# Mutations in a minibinder against a Sphingopyxis McjB domain protein

The surface covered by the binder centred on an exposed β-strand, an adjoining hydrophobic patch and the loops around them. It belonged to the microcin J25-processing protein McjB C-terminal domain-containing protein from Sphingopyxis, and the binder was a 64-residue miniprotein. All structures and effects described here were computed, not measured.

Target sequence: MFIPLRPGLYHRQLGADHIFFDLPADRYFLLPPKYVRTWERYLTDKASHSDLSRLRDWNLIARGNVEGRSTDLPPRTPTSSLFDTSFAGVSFASAAWTIWVQRRARGDLRRRGIYRIVQQLERDGLASLSCDDGVASDVTVAFRAGRRYVSAADQCLVRGIAMKRMLARRGCSALLVFGVTMPFSAHCWVQAGESVLTDPLDVICRYQPIFSV

Starting binder: MPRIVKIIPWEGRTKIIMENDDGRRYVQLADGEEAVPDLPSVDAEKDEETDVLYFKVDWSRRRR

Predicted complex (target, then binder):
Amino acid sequence: MFIPLRPGLYHRQLGADHIFFDLPADRYFLLPPKYVRTWERYLTDKASHSDLSRLRDWNLIARGNVEGRSTDLPPRTPTSSLFDTSFAGVSFASAAWTIWVQRRARGDLRRRGIYRIVQQLERDGLASLSCDDGVASDVTVAFRAGRRYVSAADQCLVRGIAMKRMLARRGCSALLVFGVTMPFSAHCWVQAGESVLTDPLDVICRYQPIFSV
Amino acid sequence: MPRIVKIIPWEGRTKIIMENDDGRRYVQLADGEEAVPDLPSVDAEKDEETDVLYFKVDWSRRRR
């Protein structure tokens, strides 16, 4: 019998460390050593009834009524970044639009928090994972141009939400990817297929995905 | 000995991508500041009862 993690909880192992992303609480946590053996038995399908009871008490797995299923598809390992490529010419209107979309996304994030926005992105997601290279390039260029006029680069989540929304409106499916590393650090970026749109590839390569929408 | 892999201008500062001898990469800011990934700030807190170490991420880097 398979019991999934509780809704909105995501896990990634980095060496001996187990990191969780608690999306409803908008925080990460590191599993303490005393819980690790029980958790690892769960991961390898060797958890006893006693182990499952402890995992429920620790609020890591679903308590019931939840169909046991995990269908997470990891994002592809990125091999390039459009952010690294040089490009010429950008519409002033496109750059201004990215600023507006980012301001709207920032307001949304303040009012609703990350979990509700992620739920909305999941509902509004395209069934296909296709993204036209021209659209991805145009949007990337526009965001880079807007960044030059507005110091918004220190808001990776706002930029990621805004870019994913703009891409979706243009029929382009892209992932907002959350990554972690040790010693603990977290980042998020936008990825279409194997191409990163928001960051230099060298920066992204240090992170391991834990969740994507 | 860490080596410089790439130098990236960023937000009026300079990021230096460094690589350790074992191939691991990290970011160092110009002017000799300790290297920090180009990321939101993180507050760490340990729950003394459960020993769980929590990381609250500030997804925005606000500058004033």

The binder's fifth strand paired with the target strand through backbone hydrogen bonds, from Leu53 to target Leu30 and from Phe55 to target Tyr28. Binder Lys56 formed a salt bridge with target Asp26, while binder Trp59 hydrogen-bonded to the same aspartate and lay among target Ile114, Cys156, Leu157, Phe178 and Cys188. All mutations below were made in the binder.

## 1. E11N

E11N replaced a loop glutamate that had no lasting contact with the target. Following the mutation, the complex showed unchanged predicted binding, and the starting design was kept. Asn11 was likewise unengaged, although the binder moved and its Asp38 formed a salt bridge with target Arg147.

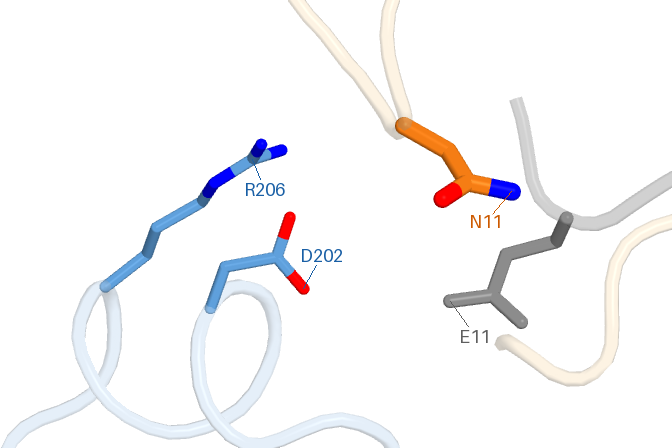
E11N with the old binder overlaid on the new pose, showing the old side chain in gray, the new one in orange, and target Asp202 and Arg206 in blue. In every panel, a dashed line is a polar contact in that particular model; the text goes by what most predictions agree on, which may be fewer bonds.

## 2. R25K and D51E

R25K altered a third-strand arginine outside the interface, and D51E lengthened a fifth-strand aspartate resting against target Pro32. Between this variant and the starting design, neither was predicted to be the better binder. Both mutations preserved charge, and Glu51 still met target Pro32. A repositioning brought binder Asp38 into a salt bridge with target Arg159, without evident benefit.

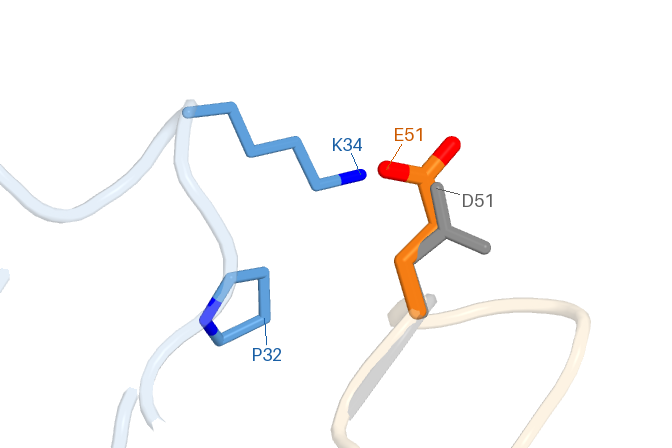
D51E with target Pro32 and Lys34.

## 3. R25F and L39Y

R25F was combined with L39Y, which replaced a loop leucine lying against target His187. The model suggested that the pair did not affect recognition of the target. Phe25 remained outside the interface, while Tyr39, in an altered pose, hydrogen-bonded to target Arg206 and leaned on target Tyr207. The new contacts may simply have compensated for the old one.

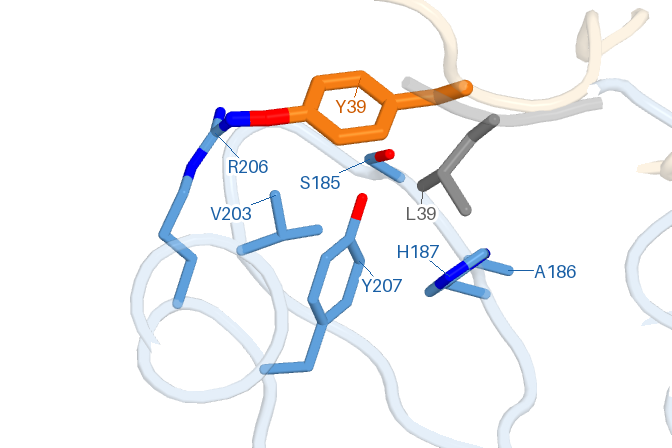
L39Y with target Ser185, Ala186, His187, Val203, Arg206 and Tyr207.

## 4. V5L and V57L

V5L enlarged a first-strand valine outside the interface, and V57L enlarged a fifth-strand valine touching target Tyr28. Following these mutations, the modelled complex was less stable, and both were discarded. The binder could no longer be placed reliably. Leucine favors strands less than valine does and might have crowded its neighbours, but neither mutation was tested alone.

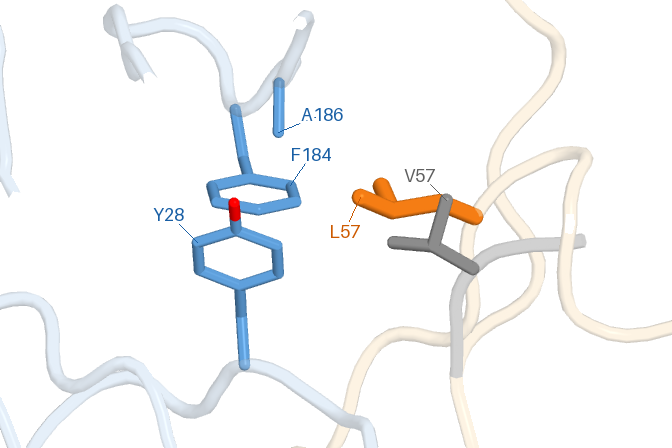
V57L with target Tyr28, Phe184 and Ala186.

## 5. R25V

R25V put a small, branched side chain in place of the unengaged third-strand arginine. Predicted binding was unchanged following the mutation. The binder settled differently, but Val25 stayed out of contact, as lysine and phenylalanine had, which probably explains the tolerance at this position.

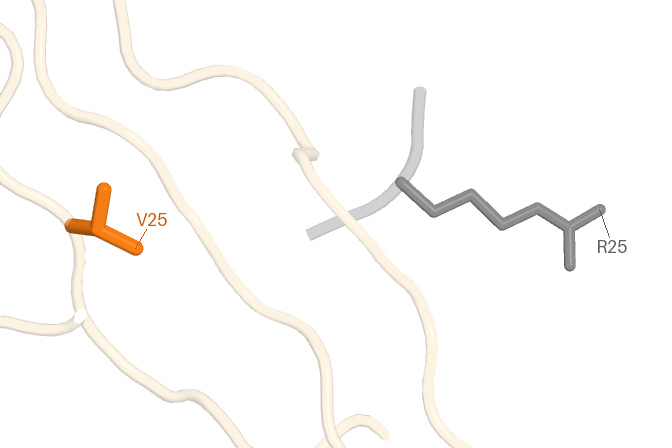
R25V with the old binder overlaid on the new pose and no target residue near enough to draw.

## 6. T50I

T50I replaced a loop threonine, just before the fifth strand, that grazed target Pro32, Lys34 and Tyr35. Of the two, the starting design and this variant, the better predicted binder was the starting design. The variant's placement was too uncertain for contacts to explain the loss. The loop may have needed a smaller or more polar residue.

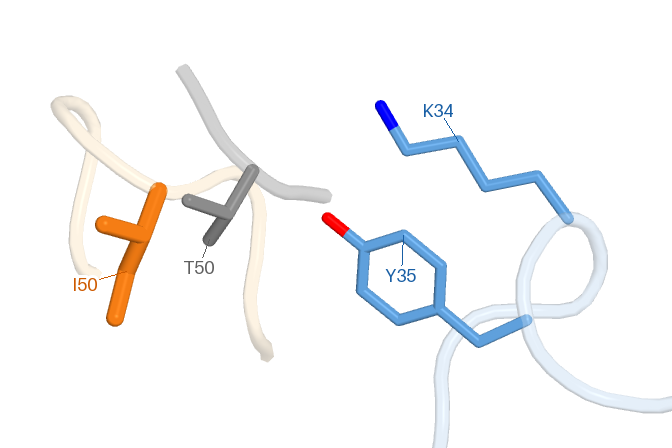
T50I with target Lys34 and Tyr35.

## 7. L39G and V52T

L39G removed the loop side chain that met target His187, and V52T introduced a hydroxyl where the fifth strand touched target Phe29 and Pro32. The model suggested that the pair enhanced recognition, making this the best design so far. Thr52 kept the valine's contacts, Gly39 only brushed target Tyr207, and the binder moved so that its Pro37 met target Arg206. Glycine's flexibility may have allowed the move, although the two contributions were not separated.

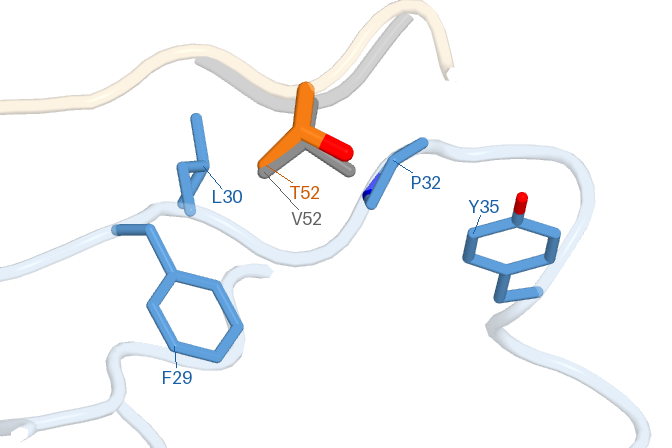
V52T with target Phe29, Leu30, Pro32 and Tyr35.

## 8. K15Y

Added to design 7, K15Y replaced a second-strand lysine that formed a salt bridge with target Asp202. Following the mutation, the modelled complex was far more stable, and this became the best design so far. Tyr15 lay against target Leu30 in a new pose. Binder Trp10 now reached target Leu30 and Leu31, and binder Glu11 reached target Pro33, while binder Pro37 left target Arg206. Aromatic cover over the target's Leu30 was apparently worth more than the salt bridge.

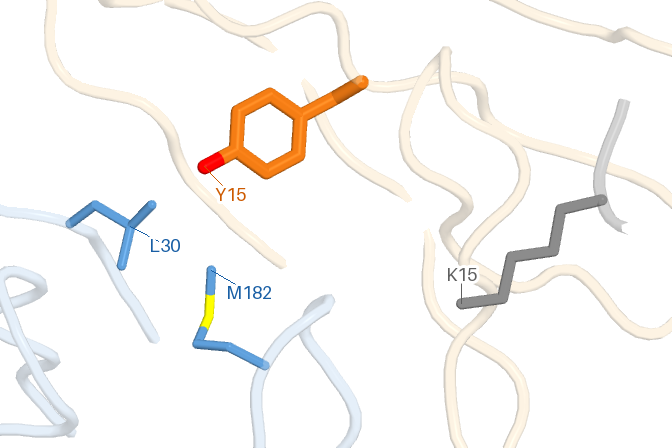
K15Y with target Leu30 and Met182, the old binder overlaid on the new pose.

## 9. F55D

F55D replaced the fifth-strand phenylalanine whose backbone paired with target Tyr28 and whose ring contacted target Leu30 and Phe184. Following the mutation, the complex showed severely impaired predicted binding, and design 8 was retained. No dependable binding arrangement emerged. Aspartate probably both removed hydrophobic packing and placed a charge where it would be costly to bury.

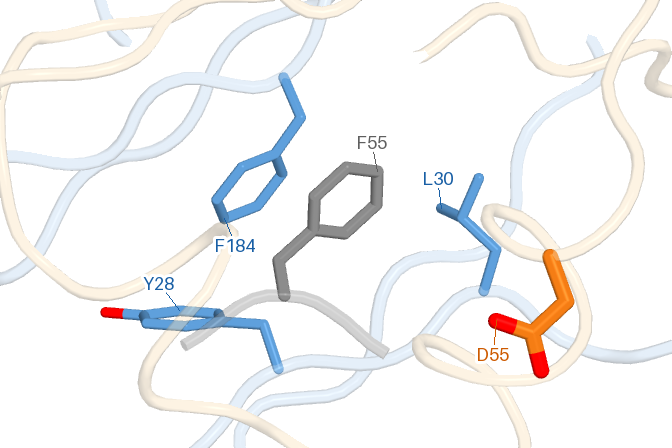
F55D with target Tyr28, Leu30 and Phe184, the variant overlaid on the earlier design's pose.

## 10. Y54K

Y54K replaced the neighbouring tyrosine, which rested on target Arg27 and Phe29. Neither this variant nor design 8 emerged as the better predicted binder. Lys54 only skimmed target Tyr28 and Phe29. Among other rearrangements, binder Phe55 gained packing with target Tyr28, and binder Lys56 lost its hydrogen bond to the backbone of target Asp26. Adjacent strand residues point in opposite directions, and this face appeared less demanding.

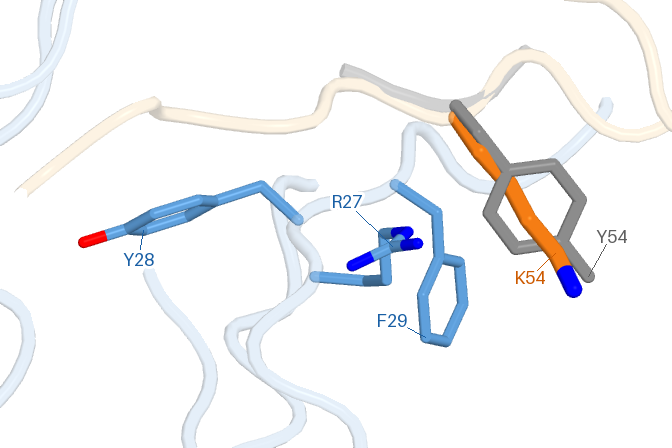
Y54K with target Arg27, Tyr28 and Phe29.

## 11. V42A and R61E

V42A shortened a fourth-strand valine touching target Phe184, and R61E reversed the charge of a tail residue in marginal contact with target Gln155. The model indicated no effect on recognition. Ala42 still reached target Phe184, and Glu61 only grazed target Arg110, probably too loosely for the opposite charges to help. Binder Pro40 lost contact with target His187.

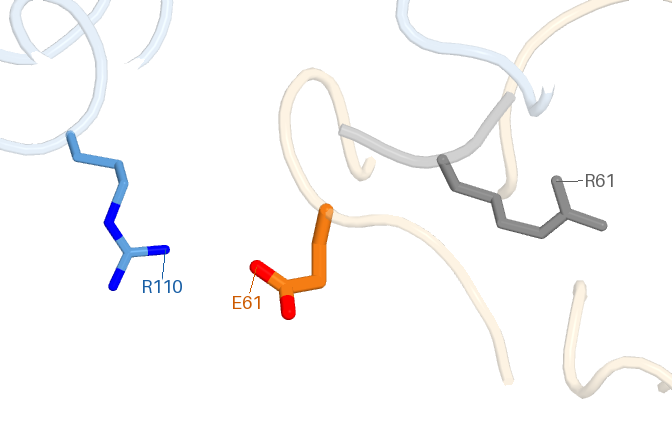
R61E with target Arg110, the old binder overlaid on the new pose.

## 12. R62L

R62L replaced a tail arginine that lightly touched target Gln155. Following the mutation, the complex was predicted to be as stable as that of design 8. Leu62 found no persistent partner, suggesting that the arginine's contact had contributed little.

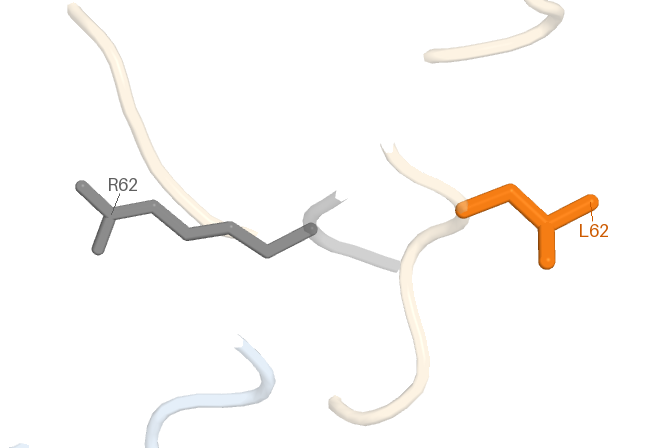
R62L with the old binder overlaid on the new pose and no target residue within drawing range.

## 13. L53F and Y54V

L53F changed a residue whose backbone paired with target Leu30, and Y54V removed the ring lying on target Arg27 and Phe29. Following these mutations, computed binding was unchanged. Phe53 kept the backbone bond and added packing against target Leu30, while Val54 retained only target Arg27. Some contacts elsewhere lapsed, including that of binder Trp10 with target Leu31, so gains and losses may have balanced.

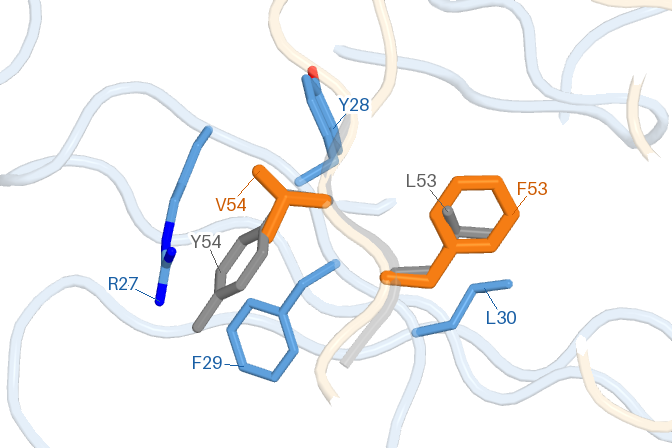
L53F and Y54V with target Arg27, Tyr28, Phe29 and Leu30.

## 14. E11N and V36P

E11N changed the loop glutamate that now touched target Pro33, and V36P changed a loop valine against target Arg206 and Tyr207. Of the two, design 8 and this variant, the variant was the better predicted binder and became the best design so far. Both new residues kept the earlier contacts, and Pro36 added target Thr181.

Binder Pro40 moved from target His187 to Asp154, which also formed a salt bridge with binder Arg61. Binder Ser60 gained a backbone hydrogen bond to target Arg106, while binder Trp59 left target His187 and Cys188. Proline may have stiffened the loop in a suitable shape. However, E11N had been tested alone only in a different pose, so the gain could not be assigned to either mutation.

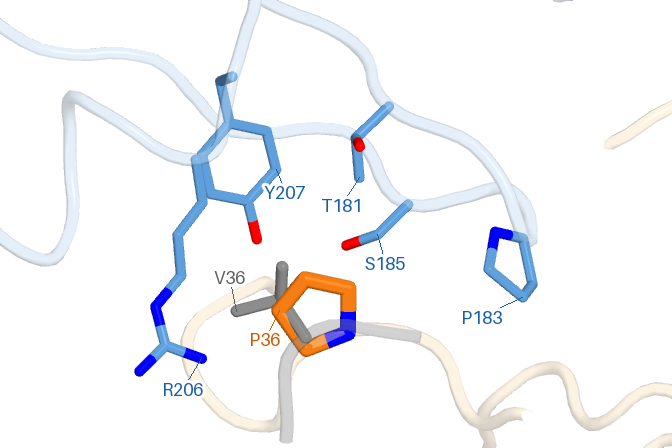
V36P with target Thr181, Pro183, Ser185, Arg206 and Tyr207.

## 15. E34L

Made on design 14, E34L replaced a loop glutamate at the edge of target Pro183. The model suggested that recognition was unaffected. Leu34 remained just as peripheral and presumably buried little surface. A new salt bridge between binder Arg63 and target Asp154 brought no apparent advantage.

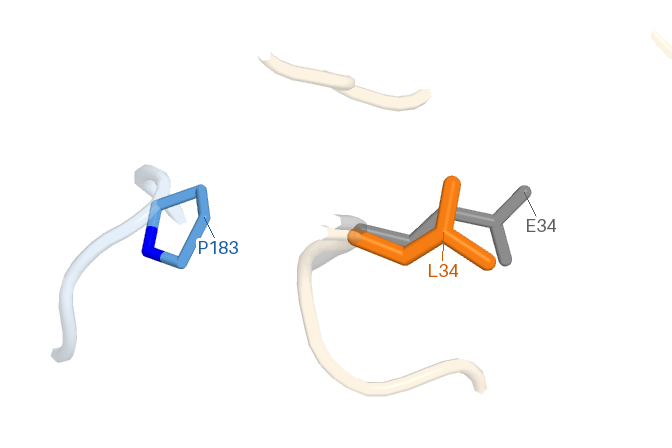
E34L with target Pro183.

## 16. Y15F and A35S

Y15F removed the hydroxyl from the ring on target Leu30, and A35S added one to a loop residue on target Pro183. Following these mutations, the modelled complex was equally stable. Both contacts survived amid small changes elsewhere, and Phe15 also reached target Met182. This suggested that the ring at binder position 15 mattered more than its hydroxyl.

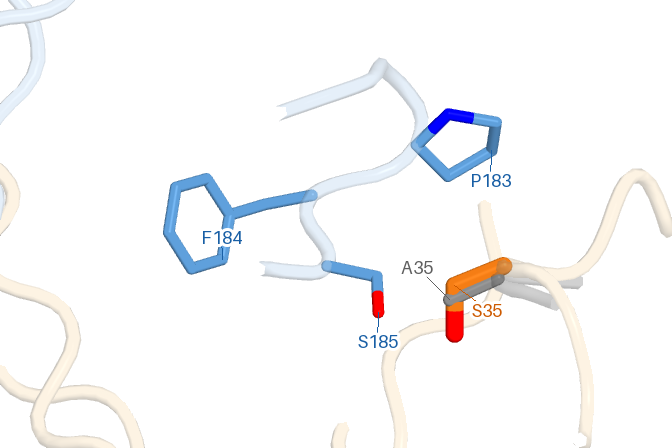
A35S with target Pro183, Phe184 and Ser185.

## 17. L29H and F55Y

L29H replaced a third-strand leucine touching target Pro183, and F55Y added a hydroxyl to the ring contacting target Leu30 and Phe184. The resulting complex showed unchanged predicted binding. Both residues kept their contacts, including the backbone bond to target Tyr28, and binder Trp10 added target Pro32. Unlike aspartate, tyrosine preserved the aromatic surface that this site seemed to favor.

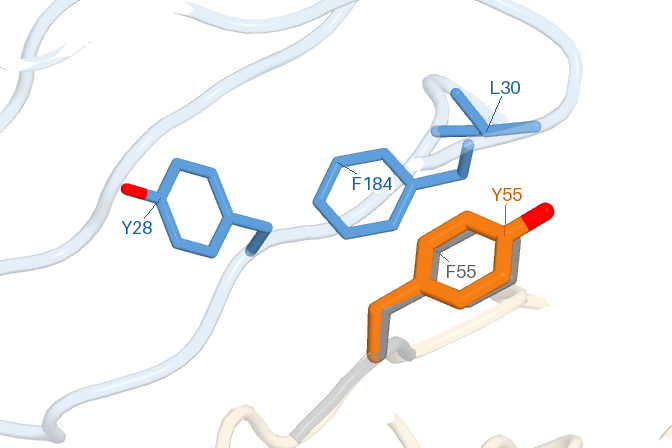
F55Y with target Tyr28, Leu30 and Phe184.

## 18. R24Y

R24Y replaced a third-strand arginine that had no regular partner on the target. Neither the variant nor design 14 was predicted to bind better. Tyr24 also stayed unengaged, which probably explains the result. Contacts varied elsewhere, with binder Trp59 exchanging target Tyr28 for Cys188 and binder Ser60 losing its bond to target Arg106.

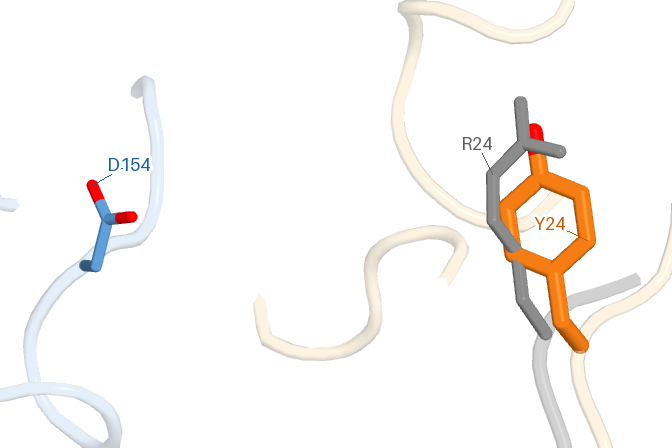
R24Y with target Asp154.

## The resulting design and its interface

Design 14 was the best overall, carrying E11N, K15Y, V36P, L39G and V52T. Its interface was modelled with confidence, and its predicted binding was far better than that of the starting design.

Final binder: MPRIVKIIPWNGRTYIIMENDDGRRYVQLADGEEAPPDGPSVDAEKDEETDTLYFKVDWSRRRR

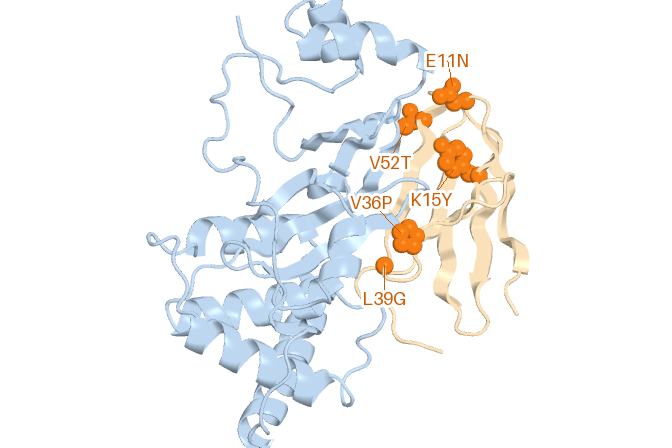
The whole final complex, with the target in pale blue, the binder in pale orange and side chains that differ from the start as orange spheres.

The predictions favored a binder strand that paired with target Tyr28 and Leu30, with aromatic side chains covering the hydrophobic surface alongside. Binder position 55 suited phenylalanine or tyrosine against target Leu30 and Phe184. Position 15 suited the same residues, joining binder Trp10 over target Leu30. Binder Lys56 and Trp59 engaged target Asp26 in both the starting and final models, with the tryptophan also covering target Cys156, Leu157 and Phe178, although neither position was varied.

Around this core, the predictions favored binder Gly39 together with Thr52, and Asn11 together with Pro36, the proline lying against target Thr181, Arg206 and Tyr207. The substitutions tried at binder positions 24, 25, 29, 34, 35, 42, 51, 53, 54, 61 and 62 were tolerated without gain. The models argued most strongly against aspartate at position 55, and also against retaining lysine at 15, placing isoleucine at 50, or introducing leucines at 5 and 57 together.